Interviewer: How does a nanobody grip a surface where acidic side chains, which are costly to strip of water, lie beside hydrophobic ones? That is the problem at this site on a Saprospiraceae translation initiation factor.

The target sequence is: MEPYVPDPAELKHEKRDEKDLLTPQAKAQMKLYVSRDKKHRGGKQVTLIEGHIGPEKASIELLSKLKSMCSAGGSFKDGELIIQGDHVRKVMDYLIKSGYKQTKQKGG

The starting nanobody, our first template, is: DVQLVESGGGVVQPGGSLRLSCVASGYTSSLAYVGWYRQAPGKEREKVAHIVLESLIKYADSAKGRFTISRDESKNTVYLQMNSLRPEDTAAYYCRALPYGTYKFYWGQGTLVTVSS

Co-folded model of the target and the binder:
């Protein structure tokens, strides 16, 4: 039995379906949580963003904007965006302004 | 890994109804995107309907007024109610989903719907 090989029409569906998660309406329904985390970082604080749904590329683009705004390093792993340092307020404000209107602070 | 299993296909006469089900299993609690697609012999696979997040529903023109997509989150199941079926609705029907906590869309195996006299 041959392995599944997607045809060009299936790749077209992938891009269209990804776009449906990037609309203003989808952003407004998306529930993001912003928190501080220092236990796993040798005592150094990070700002953690959870709940971003969409193609991985979209999460990486958001991370890039957050890193630039905070003038900080960061990474994306396992569906989580991580910004080095305590930037909870800046990140909260930016996310809400960008259309993620259900963003909430978690843990403090 | 996530698995999607469709059921509910069969042979019906024109004007009949079928209800398709798609059960999601694996380490997922719910689906951020669910959609129904179909592929008739010799044709490209086409979207029939989708739900994005909680309530953003869209239908293809060919499905409006006849088909209803819905879900039951307690059963991790997505439905496609198909009414007023026509011979041109004959196709393999597939569910497609993006579960929360993943970044990969998954396809089900398909369920066959045949509409003929």

Designer: It has to pair charges and cover nonpolar surface at once. All structures and binding changes here come from computation, not laboratory measurement. Numbering runs sequentially along each chain, without an antibody scheme, and mutations are always in the nanobody.

Interviewer: What happens with glutamate in place of Phe105, in CDR3?

Designer: Phe105 rests against the target's helical Asp17 and Glu18. The mutation is predicted to impair binding severely. No reliable pose emerges, but losing a ring and bringing negative charge toward two carboxylates is a plausible cause.

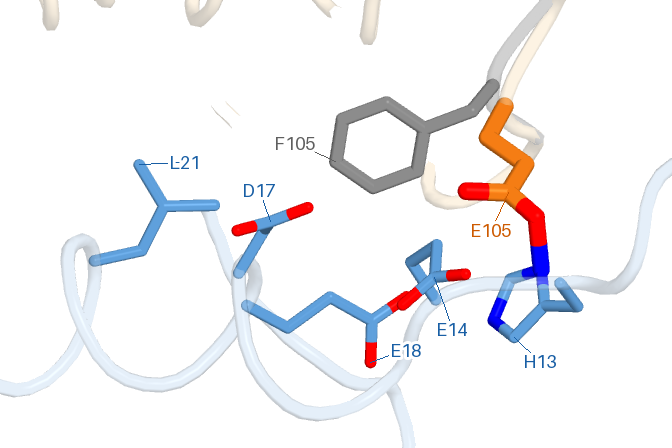
Glutamate in place of Phe105 near target Asp17 and Glu18, with the old side chain gray, the new one orange and target residues blue. The close-ups each come from a single predicted structure, whose polar contacts are dashed; the description keeps to bonds found in a majority of the models.

Interviewer: And threonine in place of Tyr33, in CDR1?

Designer: Tyr33 lies against target Asp17 and hydrogen-bonds to it. Predicted affinity is lower. The pose is uncertain, though threonine may be too short to reach that helix.

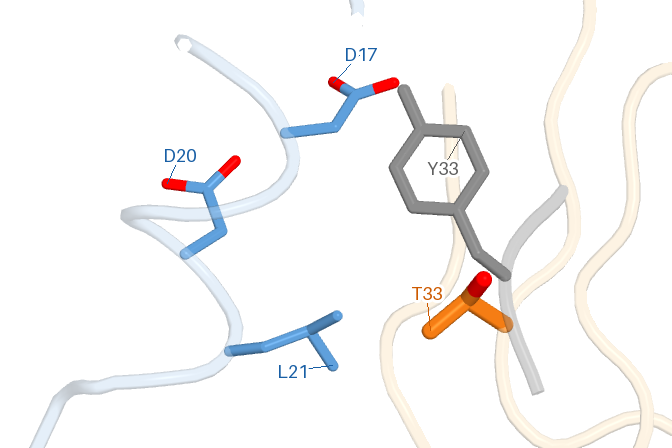
Threonine in place of Tyr33, with target Asp17, Asp20 and Leu21.

Interviewer: What about glycine in place of Tyr103?

Designer: This CDR3 tyrosine hydrogen-bonds to the target's His52 backbone and contacts its Gly54, Glu56, Phe76 and Gly79. The change is computed to be unfavorable, with no dependable pose. Glycine removes the side chain and may also loosen the loop.

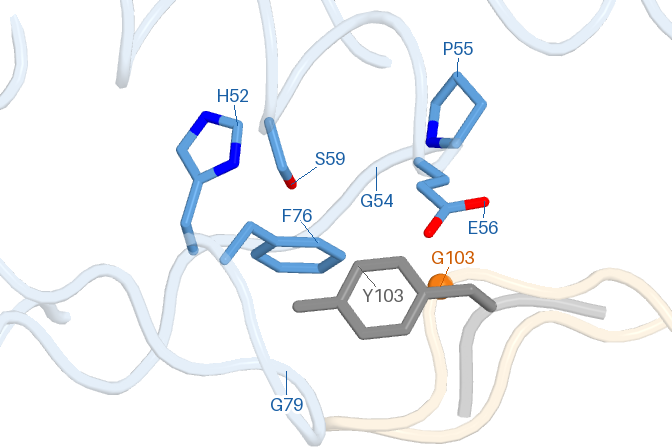
Glycine in place of Tyr103, with target His52, Gly54, Glu56 and Phe76.

Interviewer: In CDR2, how does tyrosine in place of Leu53 fare with asparagine in place of Leu56?

Designer: Both leucines touch target Ala26 and Gln29, and Leu56 also meets Gln25. The pair is predicted to impair binding. The placement is unclear; added polarity may suit this helix poorly, but I cannot single out either mutation.

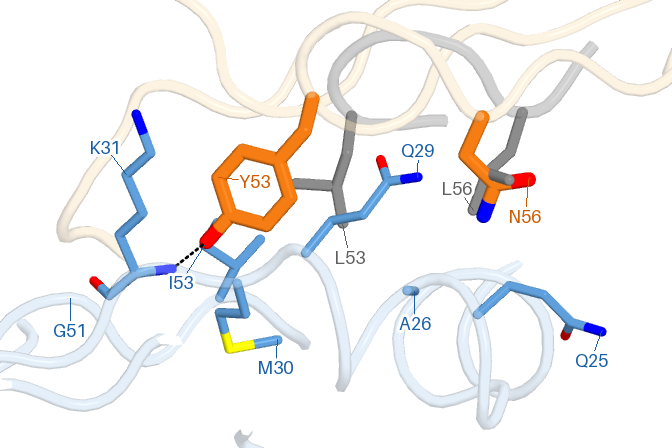
Tyrosine in place of Leu53 and asparagine in place of Leu56, with target Gln25, Ala26 and Gln29.

Interviewer: Suppose we take phenylalanine in place of Leu56 and leucine in place of Tyr103?

Designer: That alters the contacts with the target's Gln25 helix and His52 loop. Predicted affinity drops, and the pose is unresolved. Both new side chains are hydrophobic, so that property alone seems insufficient.

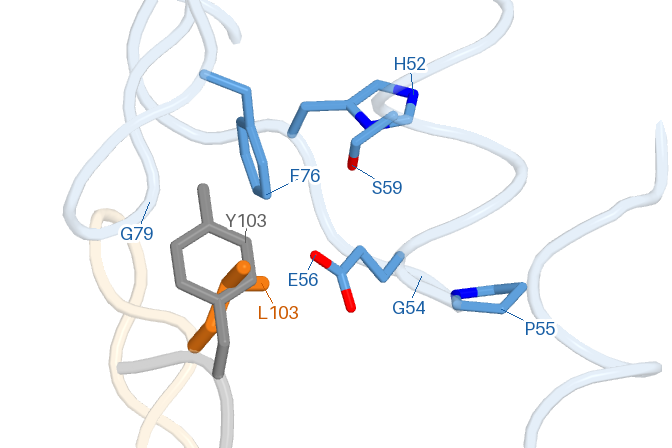
Leucine in place of Tyr103, with target His52, Gly54, Glu56 and Phe76.

Interviewer: And serine in place of Tyr103?

Designer: It gives up the same ring and its bond to the target's His52 backbone. Predicted affinity is about unchanged, and the template stays. Serine only grazes target Gly54 and Glu56, while the nanobody's Val52 leaves target Asp20. The ring seems dispensable, though contacts don't explain why serine is tolerated and glycine is not.

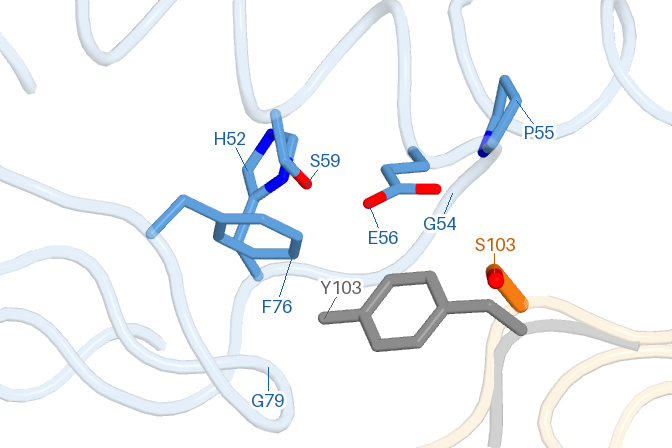
Serine in place of Tyr103, with target Gly54 and Glu56.

Interviewer: What about alanine in place of Tyr33 with phenylalanine in place of Tyr103?

Designer: Those tyrosines hydrogen-bond to target Asp17 and the His52 backbone, respectively. The combination is computed to be unfavorable, without a trustworthy pose. As with threonine, shortening position 33 may contribute.

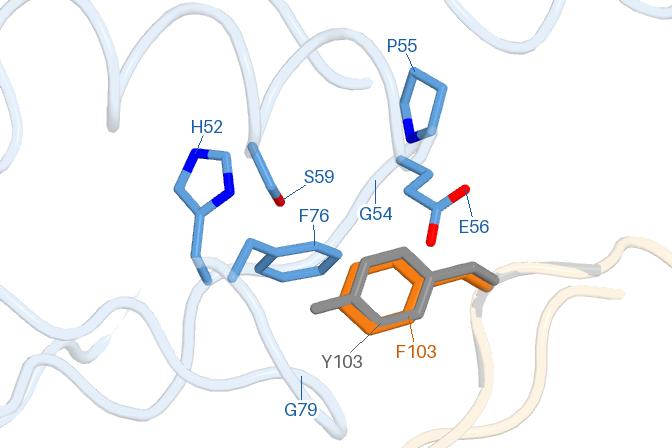
Phenylalanine in place of Tyr103, with target His52, Glu56 and Phe76.

Interviewer: Now pair phenylalanine in place of Tyr103 with lysine in place of Arg96.

Designer: Tyr103 bonds to the target's His52 backbone, and Arg96, also in CDR3, forms salt bridges with target Glu14 and Asp17. The pair is computed to be roughly neutral and isn't kept. Lys96 retains only the Asp17 bridge, and Phe103 contacts target Glu56, Phe76 and Gly79. New packing, by Phe105 on target Glu14 and Trp107 on target Glu10, may offset the losses. This makes alanine the likelier problem in the previous candidate.

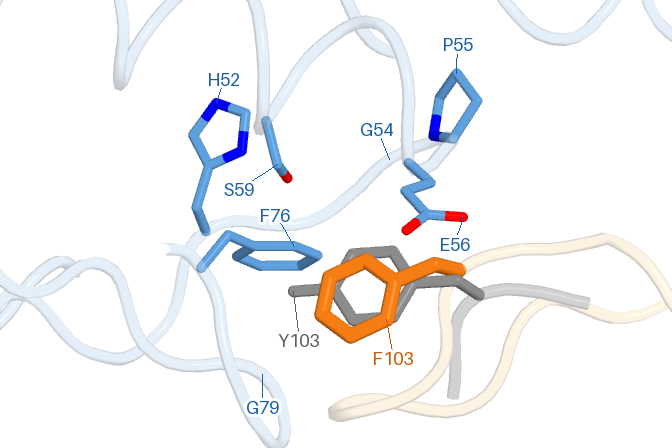
Phenylalanine in place of Tyr103, with target Glu56, Phe76 and Gly79.

Interviewer: How about tyrosine in place of both Leu56 and Arg96?

Designer: Leu56 sits on the target's Gln25 helix, and Arg96 pairs with its Glu14 and Asp17. Predicted affinity is far lower. There is no reliable pose. Losing the positive charge that lysine preserves could matter, as could bulk at 56.

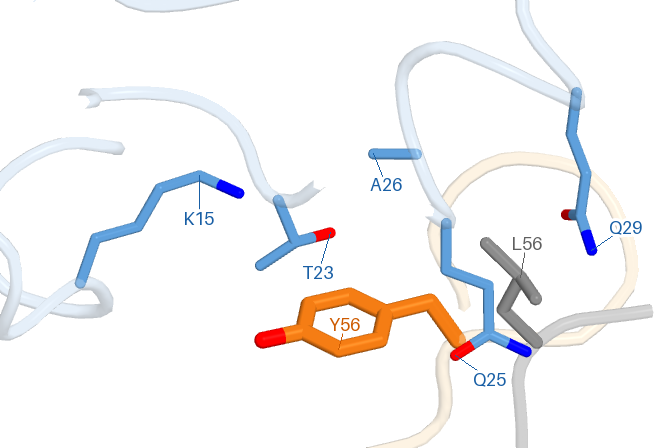
Tyrosine in place of Leu56, with target Gln25, Ala26 and Gln29.

Interviewer: And valine in place of Leu56, alone?

Designer: Leucine spans target Gln25, Ala26 and Gln29. The mutation is predicted to impair binding, leaving the pose uncertain. Since smaller, larger and polar replacements all appear in weaker-predicted candidates, leucine's particular shape may matter.

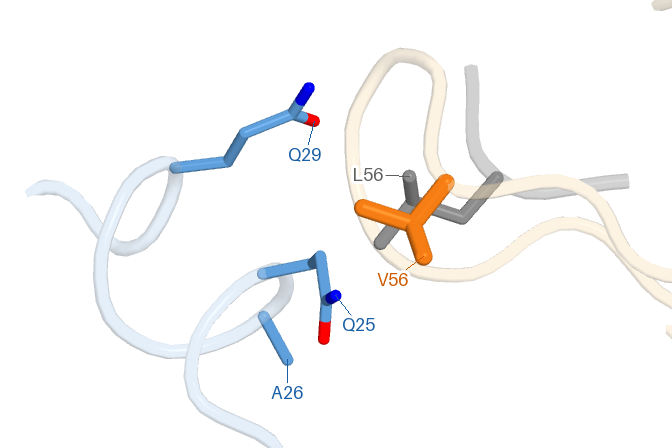
Valine in place of Leu56, with target Gln25, Ala26 and Gln29.

Interviewer: What does glutamine in place of Leu53 do?

Designer: Leu53 covers target Ala26 and Gln29. The change is computed to be strongly unfavorable. With no dependable pose, I can only infer that an amide suits this largely nonpolar patch badly.

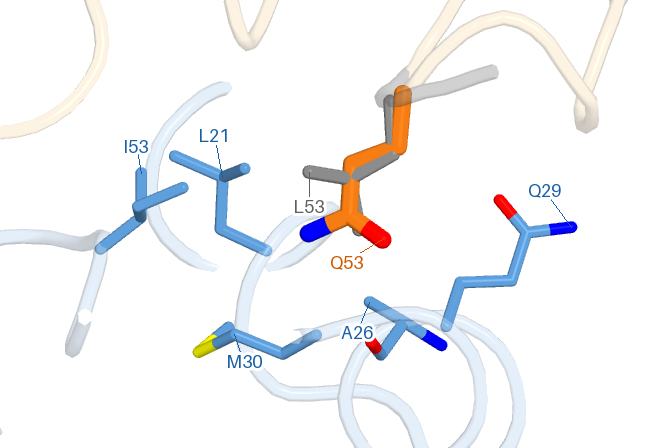
Glutamine in place of Leu53, overlaid on the template's pose, with target Ala26, Gln29, Met30 and Ile53.

Interviewer: Consider phenylalanine in place of Leu53, lysine in place of Tyr103 and tryptophan in place of Phe105.

Designer: The old residues meet the target's Ala26 and Gln29, its His52 loop, and its Asp17 and Glu18, respectively. The trio is predicted to improve binding and becomes the template. Phe53 extends to target Met30 and Ile53. Lys103 hydrogen-bonds to target Ser59 and the His52 and Gly54 backbones, and touches Phe76. Trp105 adds target Leu21, and Tyr33 now reaches target Asp20 and Leu21. Broader nonpolar coverage and lysine's hydrogen bonds could both help, but their shares are unknown.

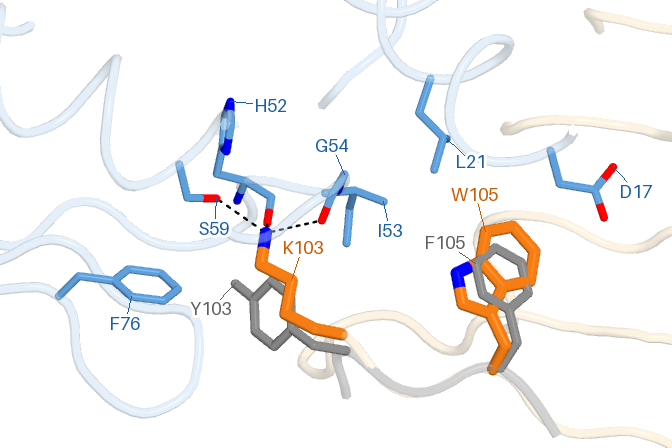
Lysine in place of Tyr103 and tryptophan in place of Phe105, with target Asp17, Leu21, His52, Gly54 and Ser59.

Interviewer: From there, what about tryptophan in place of Arg96 and aspartate in place of Tyr100?

Designer: Arg96 touches target Glu14 and bridges to Asp17, while Tyr100, in CDR3, rests on target Ile53. Predicted affinity falls sharply. Trp96 finds no stable partner, Asp100 only brushes the isoleucine, and the nanobody shifts, losing contacts with target His13 and Asp20. Removing a salt bridge and placing charge beside a hydrophobic residue probably both cost something.

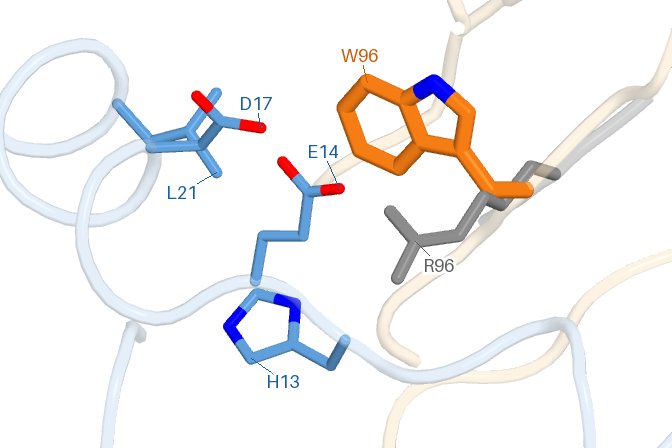
Tryptophan in place of Arg96, with target Glu14 and Asp17.

Interviewer: And valine in place of Ala32, leucine in place of Phe53 and alanine in place of Glu54?

Designer: Ala32, in CDR1, skims target Ile53. Phe53 covers that residue plus Ala26, Gln29 and Met30, and Glu54 bridges to target Lys31. The set is computed to be unfavorable. Val32 gains packing on target Ile53, but Leu53 loses it. Ala54 keeps a backbone bond to target Gln29 without the salt bridge, and Tyr33 leaves target Asp20 and Leu21. Those losses may outweigh the gain.

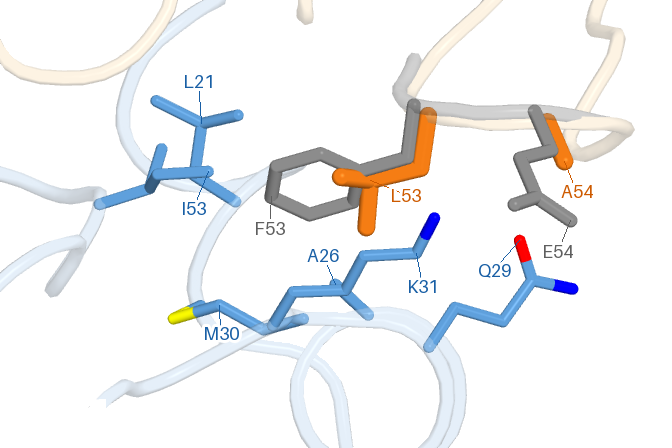
Leucine in place of Phe53 and alanine in place of Glu54, with target Gln29, Met30, Lys31 and Ile53.

Interviewer: What about tryptophan in place of Tyr33?

Designer: Tyr33 now hydrogen-bonds to target Asp17 and Asp20 and packs against both and Leu21. Predicted affinity is higher, so this becomes the template. Trp33 lies on both aspartates but bonds only to Asp20. Nearby, Tyr37 and Val52 gain packing on those target residues and Arg96 bridges to target Glu10, though several other contacts lapse. A broad ring that can donate a hydrogen bond seems to suit this acidic surface, consistent with the threonine and alanine candidates.

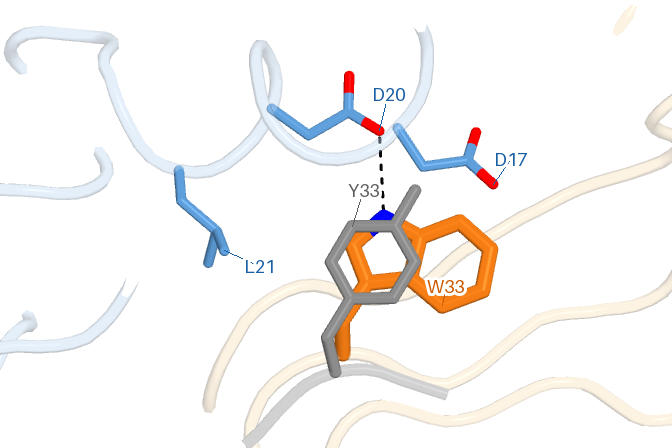
Tryptophan in place of Tyr33, with target Asp17, Asp20 and Leu21.

Interviewer: And leucine in place of Val52 with phenylalanine in place of Leu98?

Designer: Val52, in CDR2, touches target Asp20, and Leu98, in CDR3, touches target Ile53. The pair is predicted to improve binding and is kept. Leu52 contacts target Leu21 and Ala26, while Phe98 spans target Leu21, Ile53 and Gly54. Trp33 and Trp105 also pack on that leucine, suggesting a hydrophobic cluster, though neither mutation is isolated.

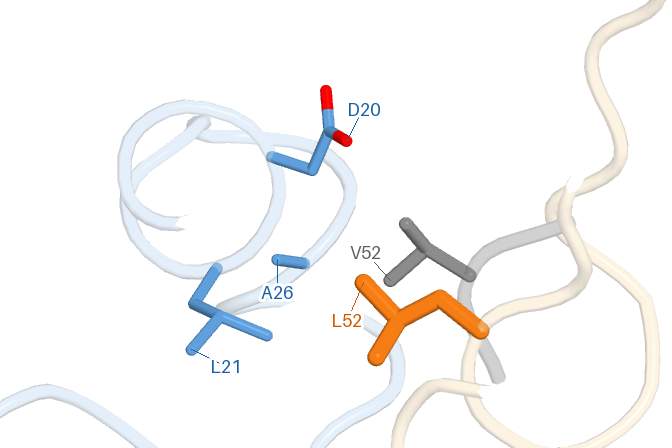
Leucine in place of Val52, with target Asp20, Leu21 and Ala26.

Interviewer: Which design comes out best overall?

Designer: That one, carrying Trp33, Leu52, Phe53, Phe98, Lys103 and Trp105. Its modelled interface is confident, and its predicted affinity is far above the starting nanobody's.

Its sequence is: DVQLVESGGGVVQPGGSLRLSCVASGYTSSLAWVGWYRQAPGKEREKVAHILFESLIKYADSAKGRFTISRDESKNTVYLQMNSLRPEDTAAYYCRAFPYGTKKWYWGQGTLVTVSS

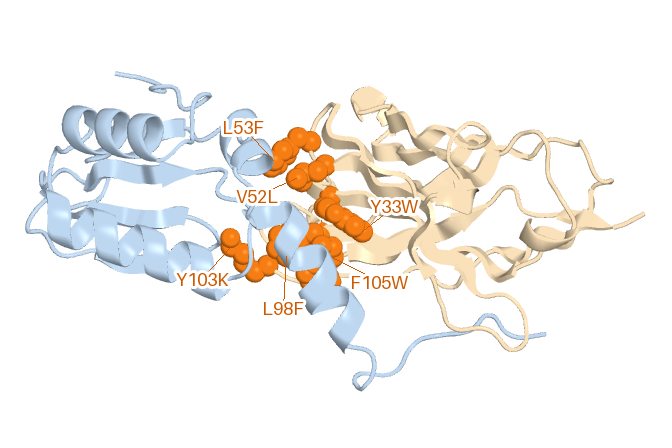
The whole final complex, with the target pale blue, the nanobody pale orange and side chains that differ from the start as orange spheres.

Interviewer: So what does this target want from a binder?

Designer: The predictions favor large nonpolar side chains over the target's Leu21, Ala26, Met30 and Ile53, supplied by the nanobody's Leu52, Phe53, Phe98, Tyr100 and Trp105, with leucine retained at 56. At the target's Asp17 and Asp20, they favor a hydrogen-bonding aromatic at 33 and positive partners, here Arg96 and framework Lys47. Position 103 is more permissive, with lysine reaching the target's loop backbone, and Glu54 pairs with target Lys31. They argue against an acid at 105, a short side chain at 33 or a polar one at 53, and, less certainly because those mutations come in pairs, against removing the charge at 96 or adding an acid at 100.